# Side-chain replacements in a minibinder against a colicin immunity protein

The target was a colicin immunity protein from Enterobacterales, or possibly one domain of it.

Target sequence: MSMKLIEIAQALLDSKLTADEYESQYLNVWRKERDDGTLRNDSNDVGYCAAELFSLADCYTSSPNRDGSDLDENELKIEVKKTLEKYNFLKKE

Starting binder sequence: NKIKKEIKKYVKEGKKLLKKVKKDKEAVKELKRLERMVKHFGDVYGESVPERALKEFKKAIKKYAQ

Here is the predicted structure of the unmutated complex.
């Protein structure tokens, strides 16, 4: 698993990406790392962090039909910050 | 293995959230994140996931999301 996924999440917190851009770029890198075999990593904080960040992107759906279970942009940023802090990746630039 | 332990931990947390979703909208959001995270662990690492528990979480999310 590469640091690119973590860096995309850091860029969201730095306001260099919108939530929609985060979702799109995160999923694109996720698919590429799956194809080249880097995603499969059993015992590594980068891998756990990346899986949580992926779930946040999944819960922020780009659908215009939001419901009470979905994250808006501000909620997404809050949860991404908590996740990066949990794994000690906060403030990587 | 360590991935199976993480899945079990998240399922336990999800069951606790099920008790809160009737009264707490934040618990609904949190439950959805846990459900998606468990699914992603299964997809990425090829581990079996507790499908009955995930179905229960999905039903509660749908019911209480408005």
């Amino acid at each position: 698993m590469s640091m690119k996924l973590i860096e995309i999440a850091q860029a969201l917190l730095d306001s260099k990406l919108t939530a929609d851009e985060y979702e799109s770029q995160y999923l694109n890198v996720w698919r590429k790392e799956r194809d080249d075999g880097t995603l499969r990593n059993d015992s590594n904080d980068v891998g756990y962090c990346a899986a949580e960040l992926f779930s946040l992107a999944d819960c922020y759906t780009s659908s215009p039909n939001r419901d009470g279970s979905d994250l808006d942009e501000n909620e997404l940023k809050i949860e991404v910050k908590k996740t990066l802090e949990k794994y000690n990746f906060l403030k990587k630039e | 293995n360590k991935i199976k332990k993480e899945i079990k931990k998240y399922v336990k947390e999800g069951k606790k959230l099920l008790k809160k979703v009737k009264k707490d909208k934040e618990a609904v959001k949190e439950l959805k994140r846990l459900e998606r995270m468990v699914k992603h662990f299964g997809d990425v690492y090829g581990e079996s996931v507790p499908e009955r528990a995930l179905k229960e979480f999905k039903k509660a999310i749908k019911k209480y999301a408005q």

All structures and binding outcomes described here were predicted by computer rather than measured.

## The central helix and the binder's N-terminus

The first design carried R33I in the binder's central helix, helix 2, and predicted binding was essentially unchanged. Arg33 had lain against the target's Leu56, Cys59 and Glu79, forming a salt bridge with the glutamate. Ile33 still touched Leu56 and Glu79, so its hydrocarbon surface may have made up for the missing charge pair. The starting sequence remained the incumbent, the best design so far.

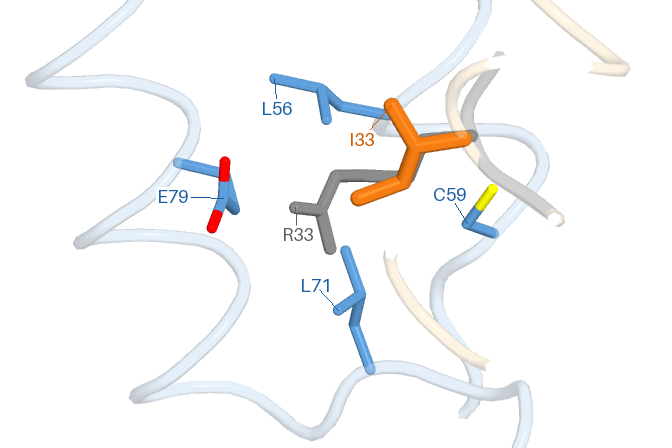
R33I beside Leu56, Cys59, Leu71 and Glu79, with the old side chain in gray, the new one in orange and target residues in blue. Here and below, any dashes link polar atoms that lie close in one sampled model; only those that persist from model to model count as bonds in the text.

The replacement K2E, at the start of helix 1, improved predicted binding. Lys2 had rested on the target's Tyr48, which Glu2 only grazed. Meanwhile the binder's His40 gained contact with target residues Trp30 and Ala51, including a hydrogen bond to the tryptophan. The benefit may therefore have come indirectly, from a shift in how the binder sat. K2E was carried forward.

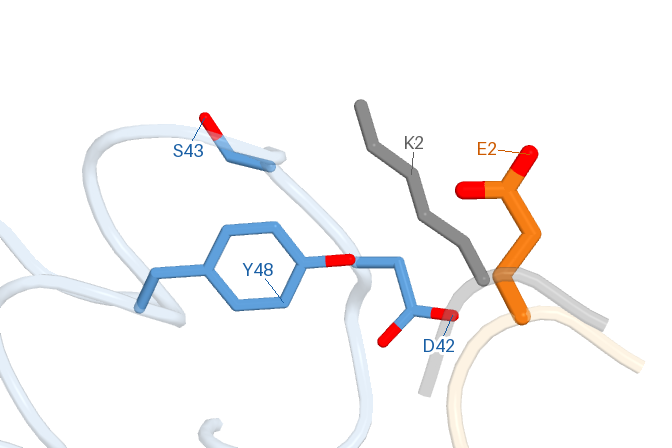
K2E with the target's Asp42, Ser43 and Tyr48.

With H40L in helix 2, predicted binding was reduced. Leu40 met the same target residues as His40, namely Trp30, Ala51 and Phe54, but its side chain could not hydrogen-bond to Trp30. The binder's Arg36 and Tyr45 also lost their respective contacts with the target's Ser55 and Arg40. This largely hydrophobic patch seemed to prefer a ring with polar atoms, and His40 stayed.

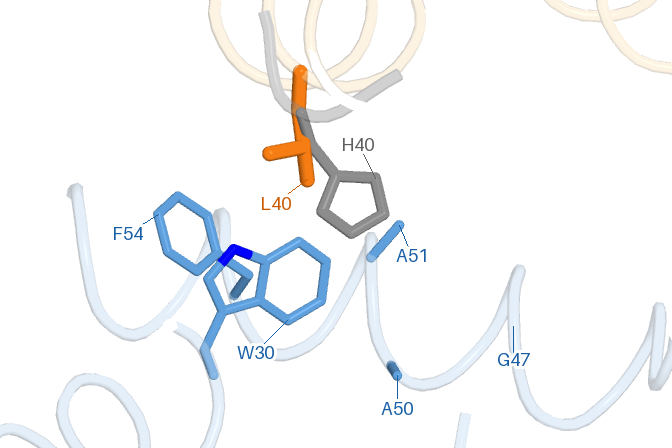
H40L among target residues Trp30, Ala51 and Phe54.

R33V greatly reduced predicted binding. The incumbent's Arg33 touched the target's Leu56 and paired with Glu79, whereas the variant could not be placed reliably on the target. Valine is uncharged and one carbon smaller than isoleucine, so it may have supplied too little surface to offset the salt bridge, though no dependable contacts were available to check this. The replacement was dropped.

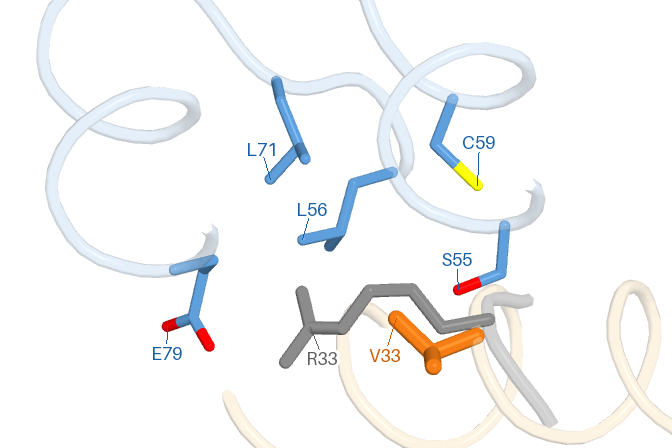
R33V laid onto the earlier design's pose, near the target's Leu56, Cys59 and Glu79.

Combining E30Y and R33I, about a turn apart on helix 2, left predicted binding greatly reduced. Glu30 had made no consistent contact with the target, while Arg33 had supplied the salt bridge to its Glu79. The new complex was too uncertain to show what either replacement did, and the incumbent stood.

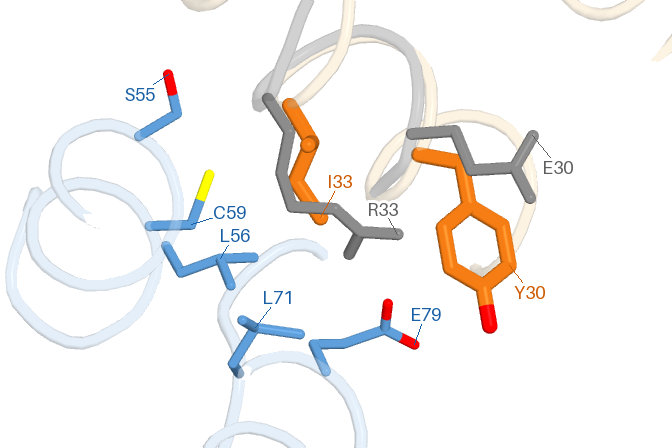
R33I and E30Y with target residues Ser55, Leu56, Cys59 and Glu79.

## The helix face opposite the target's Tyr48 and Ser55

Farther along helix 2, F41V reduced predicted binding. Phe41 had spanned the target's Tyr48 and Ala51, but the smaller Val41 reached only Tyr48. The binder's His40 traded its hydrogen bond to target Trp30 for one to Asp58, and the binder's Tyr45 left target Arg40. Thinner hydrophobic cover was a plausible cause, and Phe41 was retained.

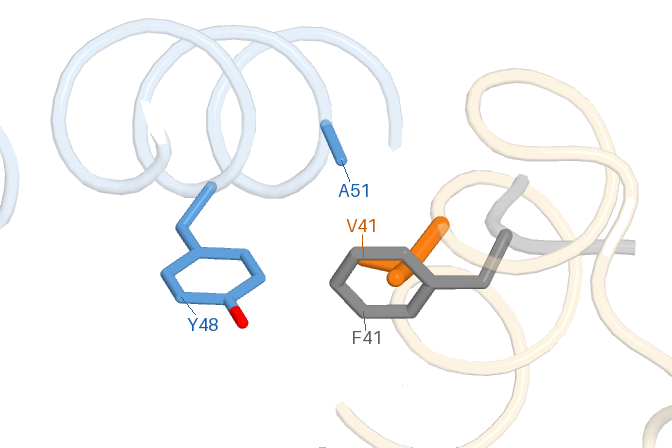
F41V opposite the target's Tyr48 and Ala51.

The next design changed one residue in each helix, with I3P, R33I and A65G, and predicted binding stayed about the same. Pro3, like Ile3, only brushed the target's Tyr48. Ile33 gave up the salt bridge but nestled among target residues Leu56, Cys59, Leu71 and Glu79. Gly65 lost alanine's contact with the target's Asp67 while preserving the backbone hydrogen bond to Gly68, which needs no side chain. Gains and losses may have cancelled, and the design was not adopted.

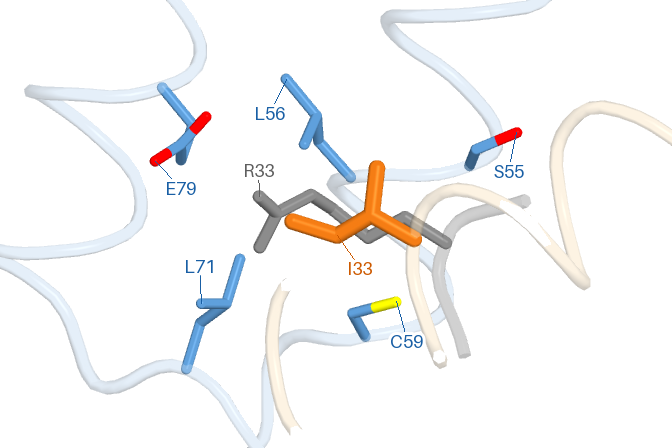
R33I with the target's Leu56, Cys59, Leu71 and Glu79.

Predicted binding improved when I3P was paired with M37T in helix 2. Met37 had leaned on the target's Glu52, whereas Thr37 hydrogen-bonded to Ser55 through both side chain and backbone. The binder's Tyr10 gained a hydrogen bond to target Glu52, and its Tyr45 met target Tyr48. A short hydroxyl-bearing side chain suits a serine partner and may have left room for Tyr10. Pro3 still hardly touched the target, but the two replacements were not tested singly, and both entered the incumbent.

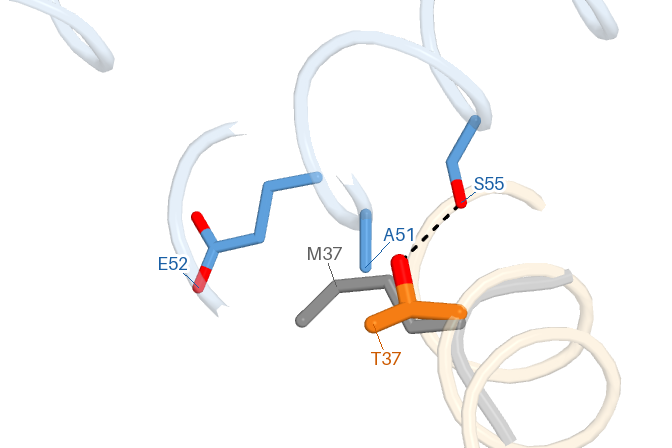
M37T facing target residues Ala51, Glu52 and Ser55.

## The end of helix 2 and the target's hydrophobic patches

D43Q and Y45L in helix 2, together with I61F in helix 3, greatly reduced predicted binding. Asp43 and Ile61 had only skimmed the target's Arg34 and Ser69, respectively, while Tyr45 had sat against its Tyr48. Removing the aromatic ring at position 45 may have mattered, but no trustworthy bound arrangement emerged and the effects could not be separated. All three were discarded.

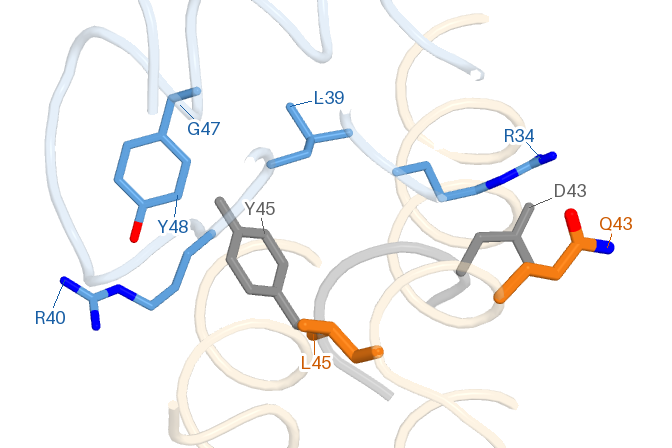
Y45L and D43Q near the target's Arg34, Leu39, Arg40 and Tyr48.

A design with H40L and A65G showed reduced predicted binding. His40 had contacted the target's Trp30, Phe54 and Ser55; Leu40 held on to the aromatic pair but exchanged Ser55 for Ala51. Gly65 lost target Asp67, and the binder's Val28 came away from target Ser69. The result agreed with that of H40L alone, although the glycine could have contributed. Neither replacement was kept.

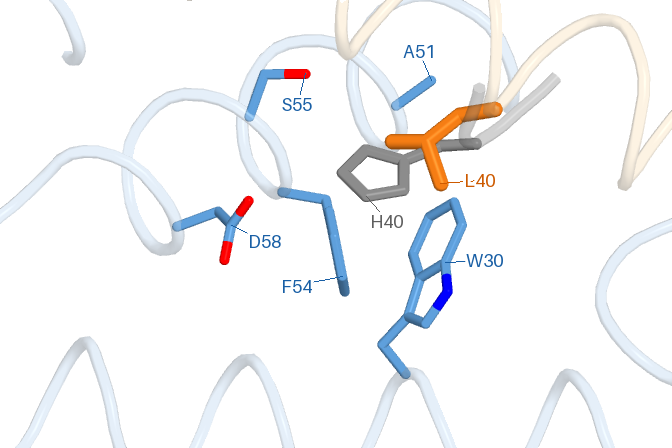
H40L with the target's Trp30, Ala51, Phe54 and Ser55.

When R33V was combined with A65G, predicted binding was reduced. Val33 still touched the target's Leu56 and Cys59, but lacked arginine's salt bridge to Glu79 and backbone hydrogen bond to Ser55. Gly65 again surrendered target Asp67. New contacts from the binder's Lys29 to the target's Leu71 and Glu75 apparently did not compensate, so the incumbent remained.

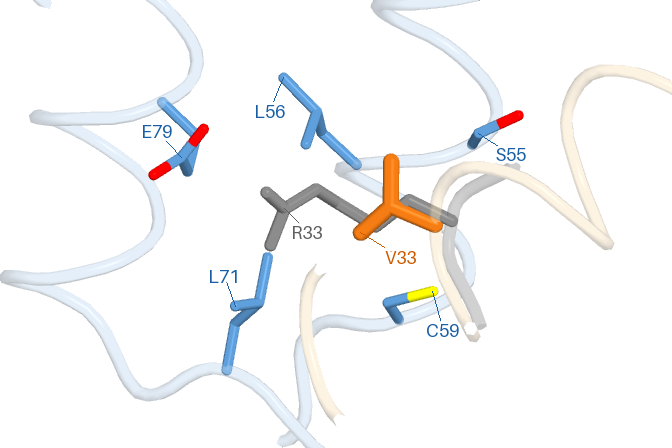
R33V beside target residues Ser55, Leu56, Cys59 and Glu79.

Y45F, which removed a single hydroxyl group, improved predicted binding. Tyr45 had touched only the target's Tyr48, while Phe45 also lay against Asn44 and Gly47. Without a hydroxyl needing water or a bonding partner, the ring could probably settle more closely. Elsewhere, the binder's Asn1 and Tyr10 gained hydrogen bonds to target Tyr48 and Lys86, respectively, although its Arg36 lost a salt bridge to target Asp58. This design became the incumbent.

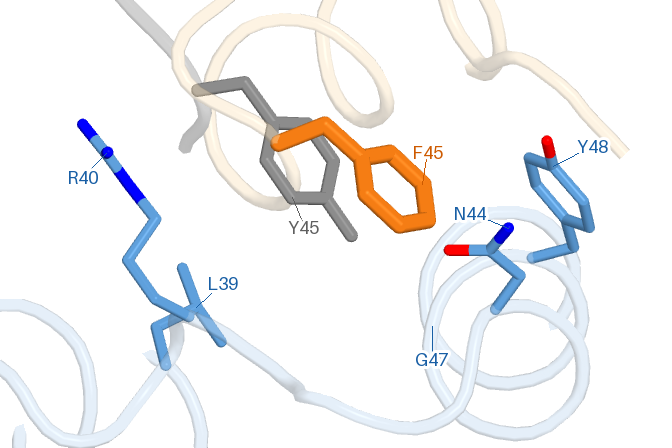
Y45F alongside the target's Asn44, Gly47 and Tyr48.

Made alone in this incumbent, R33V reduced predicted binding. Valine preserved the contacts with the target's Leu56 and Cys59 but did not reach Glu79. Arg33 had shown no salt bridge in this comparison, which suggested that valine's small size mattered beyond its lack of charge. Arg33 stayed.

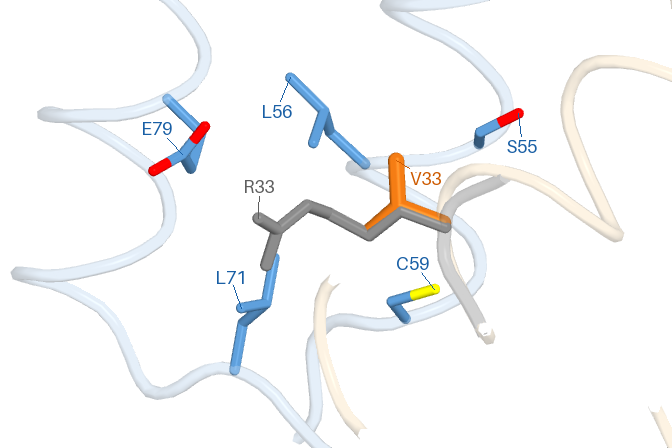
R33V near the target's Leu56, Cys59, Leu71 and Glu79.

## The rim around the target's Tyr48 and Tyr87

Together, E6R in helix 1 and E30Y and F41I in helix 2 improved predicted binding. Arg6 maintained Glu6's contact with the target's Tyr48 and added a hydrogen bond to Tyr87, despite approaching the similarly charged Lys86. Tyr30, like Glu30, found no stable partner. Ile41 held target Tyr48 but lost Ala51, and the binder's Glu26 no longer sat close to the target's negative Glu75. Arginine's long reach offered one explanation, though no replacement could be credited from this design alone. All three were carried forward.

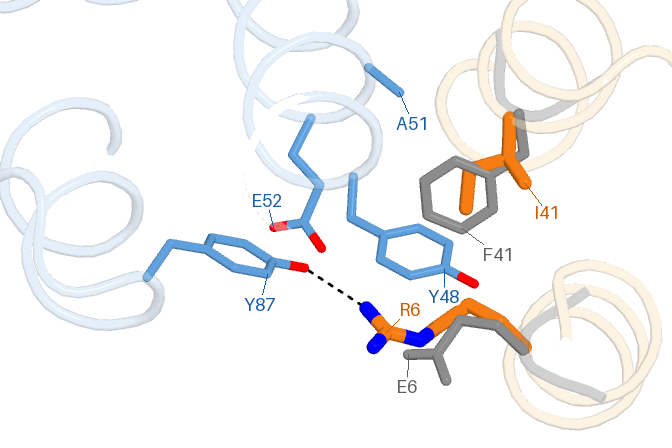
E6R and F41I with target residues Tyr48, Ala51, Glu52 and Tyr87.

Predicted binding was reduced by F45R. Arg45 formed hydrogen bonds to the target's Asn44 and the backbone of Asp42, in place of the ring's packing against Asn44, Gly47 and Tyr48. The binder's His40 also lost its hold on target Ser55 and Asp58. Hydrogen bonds to a loop often compete with water, and these probably did not repay the lost packing. Phe45 was retained.

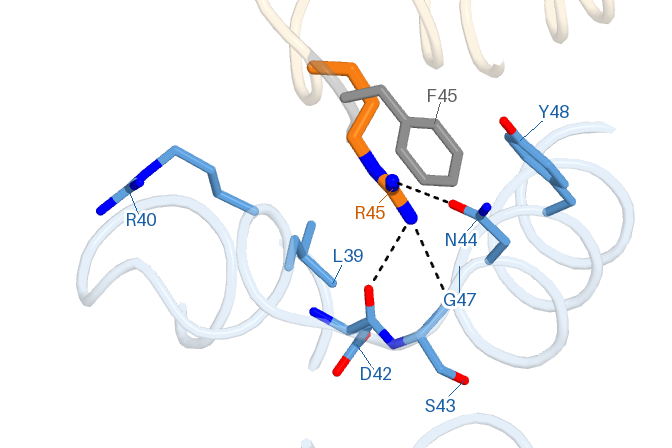
F45R beside the target's Asp42, Asn44, Gly47 and Tyr48.

Restoring two starting residues with R6E and F45Y reduced predicted binding. Glu6 still touched the target's Tyr48 but lacked the hydrogen bond to Tyr87, which bonded to the binder's Tyr10 instead. Tyr45 contacted only target Tyr48, and the neighboring binder residue Val44 lost target Met1 and Gly47. This mirrored the earlier Y45F result, leaving the share due to position 6 uncertain. The incumbent stood.

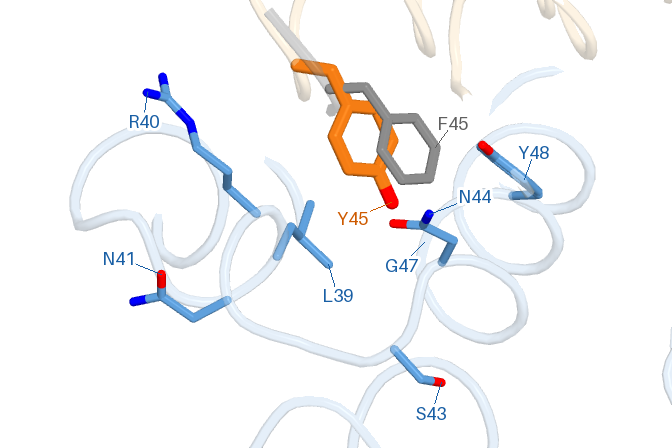
F45Y with target residues Asn41, Asn44, Gly47 and Tyr48.

## The surface around the target's Leu56 and Glu79

Introduced into the incumbent that carried Tyr30, R33I improved predicted binding and was kept. Arg33 had touched the target's Leu56 and formed a salt bridge with Glu79. Ile33 settled against Leu56 and Cys59, while the binder's Tyr30 now lay on target Glu79 and hydrogen-bonded to it. The two residues appeared to divide arginine's job, with isoleucine covering the nonpolar surface and tyrosine meeting the carboxylate. The same pair had greatly reduced predicted binding earlier, so the intervening replacements presumably mattered, although the contacts did not reveal how.

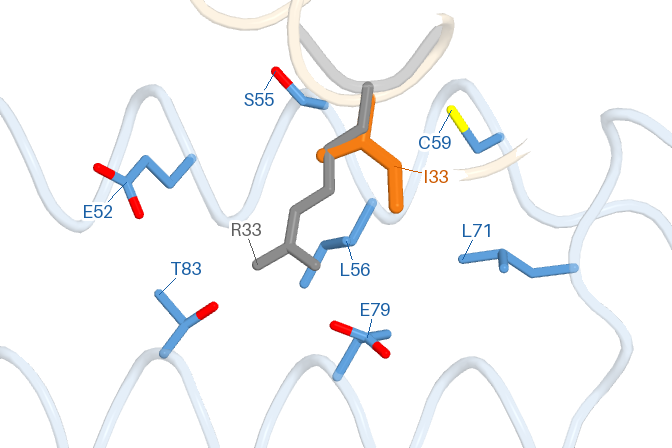
R33I among the target's Leu56, Cys59, Leu71 and Glu79.

## The whole interface

The best design carried K2E, I3P, E6R, E30Y, R33I, M37T, F41I and Y45F. Its predicted binding was greatly improved over the start, and its interface was modelled with confidence.

Final binder sequence: NEPKKRIKKYVKEGKKLLKKVKKDKEAVKYLKILERTVKHIGDVFGESVPERALKEFKKAIKKYAQ

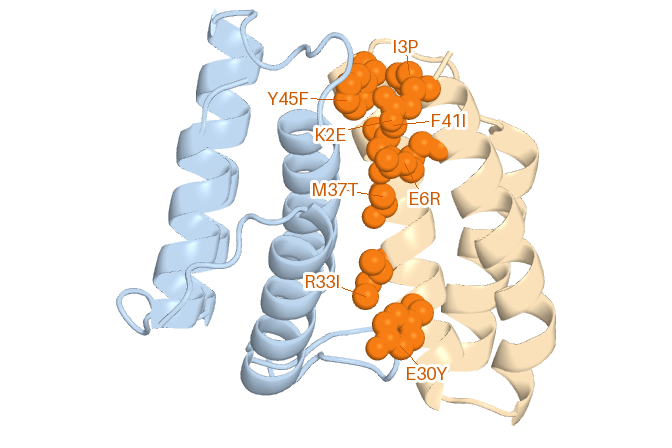
The final complex, with the target in pale blue, the binder in pale orange and side chains that differ from the start as orange spheres.

The predictions favored an interface carried by helix 2. On the binder, they preferred phenylalanine at position 45 against the target's Gly47 and Tyr48, and histidine at 40, able both to cover target Trp30 and Phe54 and to hydrogen-bond to Asp58. Position 33 suited arginine or isoleucine over target Leu56 and Cys59, with isoleucine ahead only in the final setting, where the binder's Tyr30 engaged target Glu79.

Other favored residues arrived in groups, so their individual value was less certain: Thr37 bonding to the target's Ser55, Arg6 reaching its Tyr87, and Ile41 against its Tyr48. The binder's Lys29 and Lys32 formed salt bridges with target Glu75 and Asp70, respectively, but were never varied.

The predictions disfavored valine at binder positions 33 and 41, leucine at 40, and arginine or tyrosine in place of Phe45. Overall, they favored nonpolar side chains large enough to cover the target's hydrophobic patches, with hydrogen-bonding groups facing the polar residues beside them.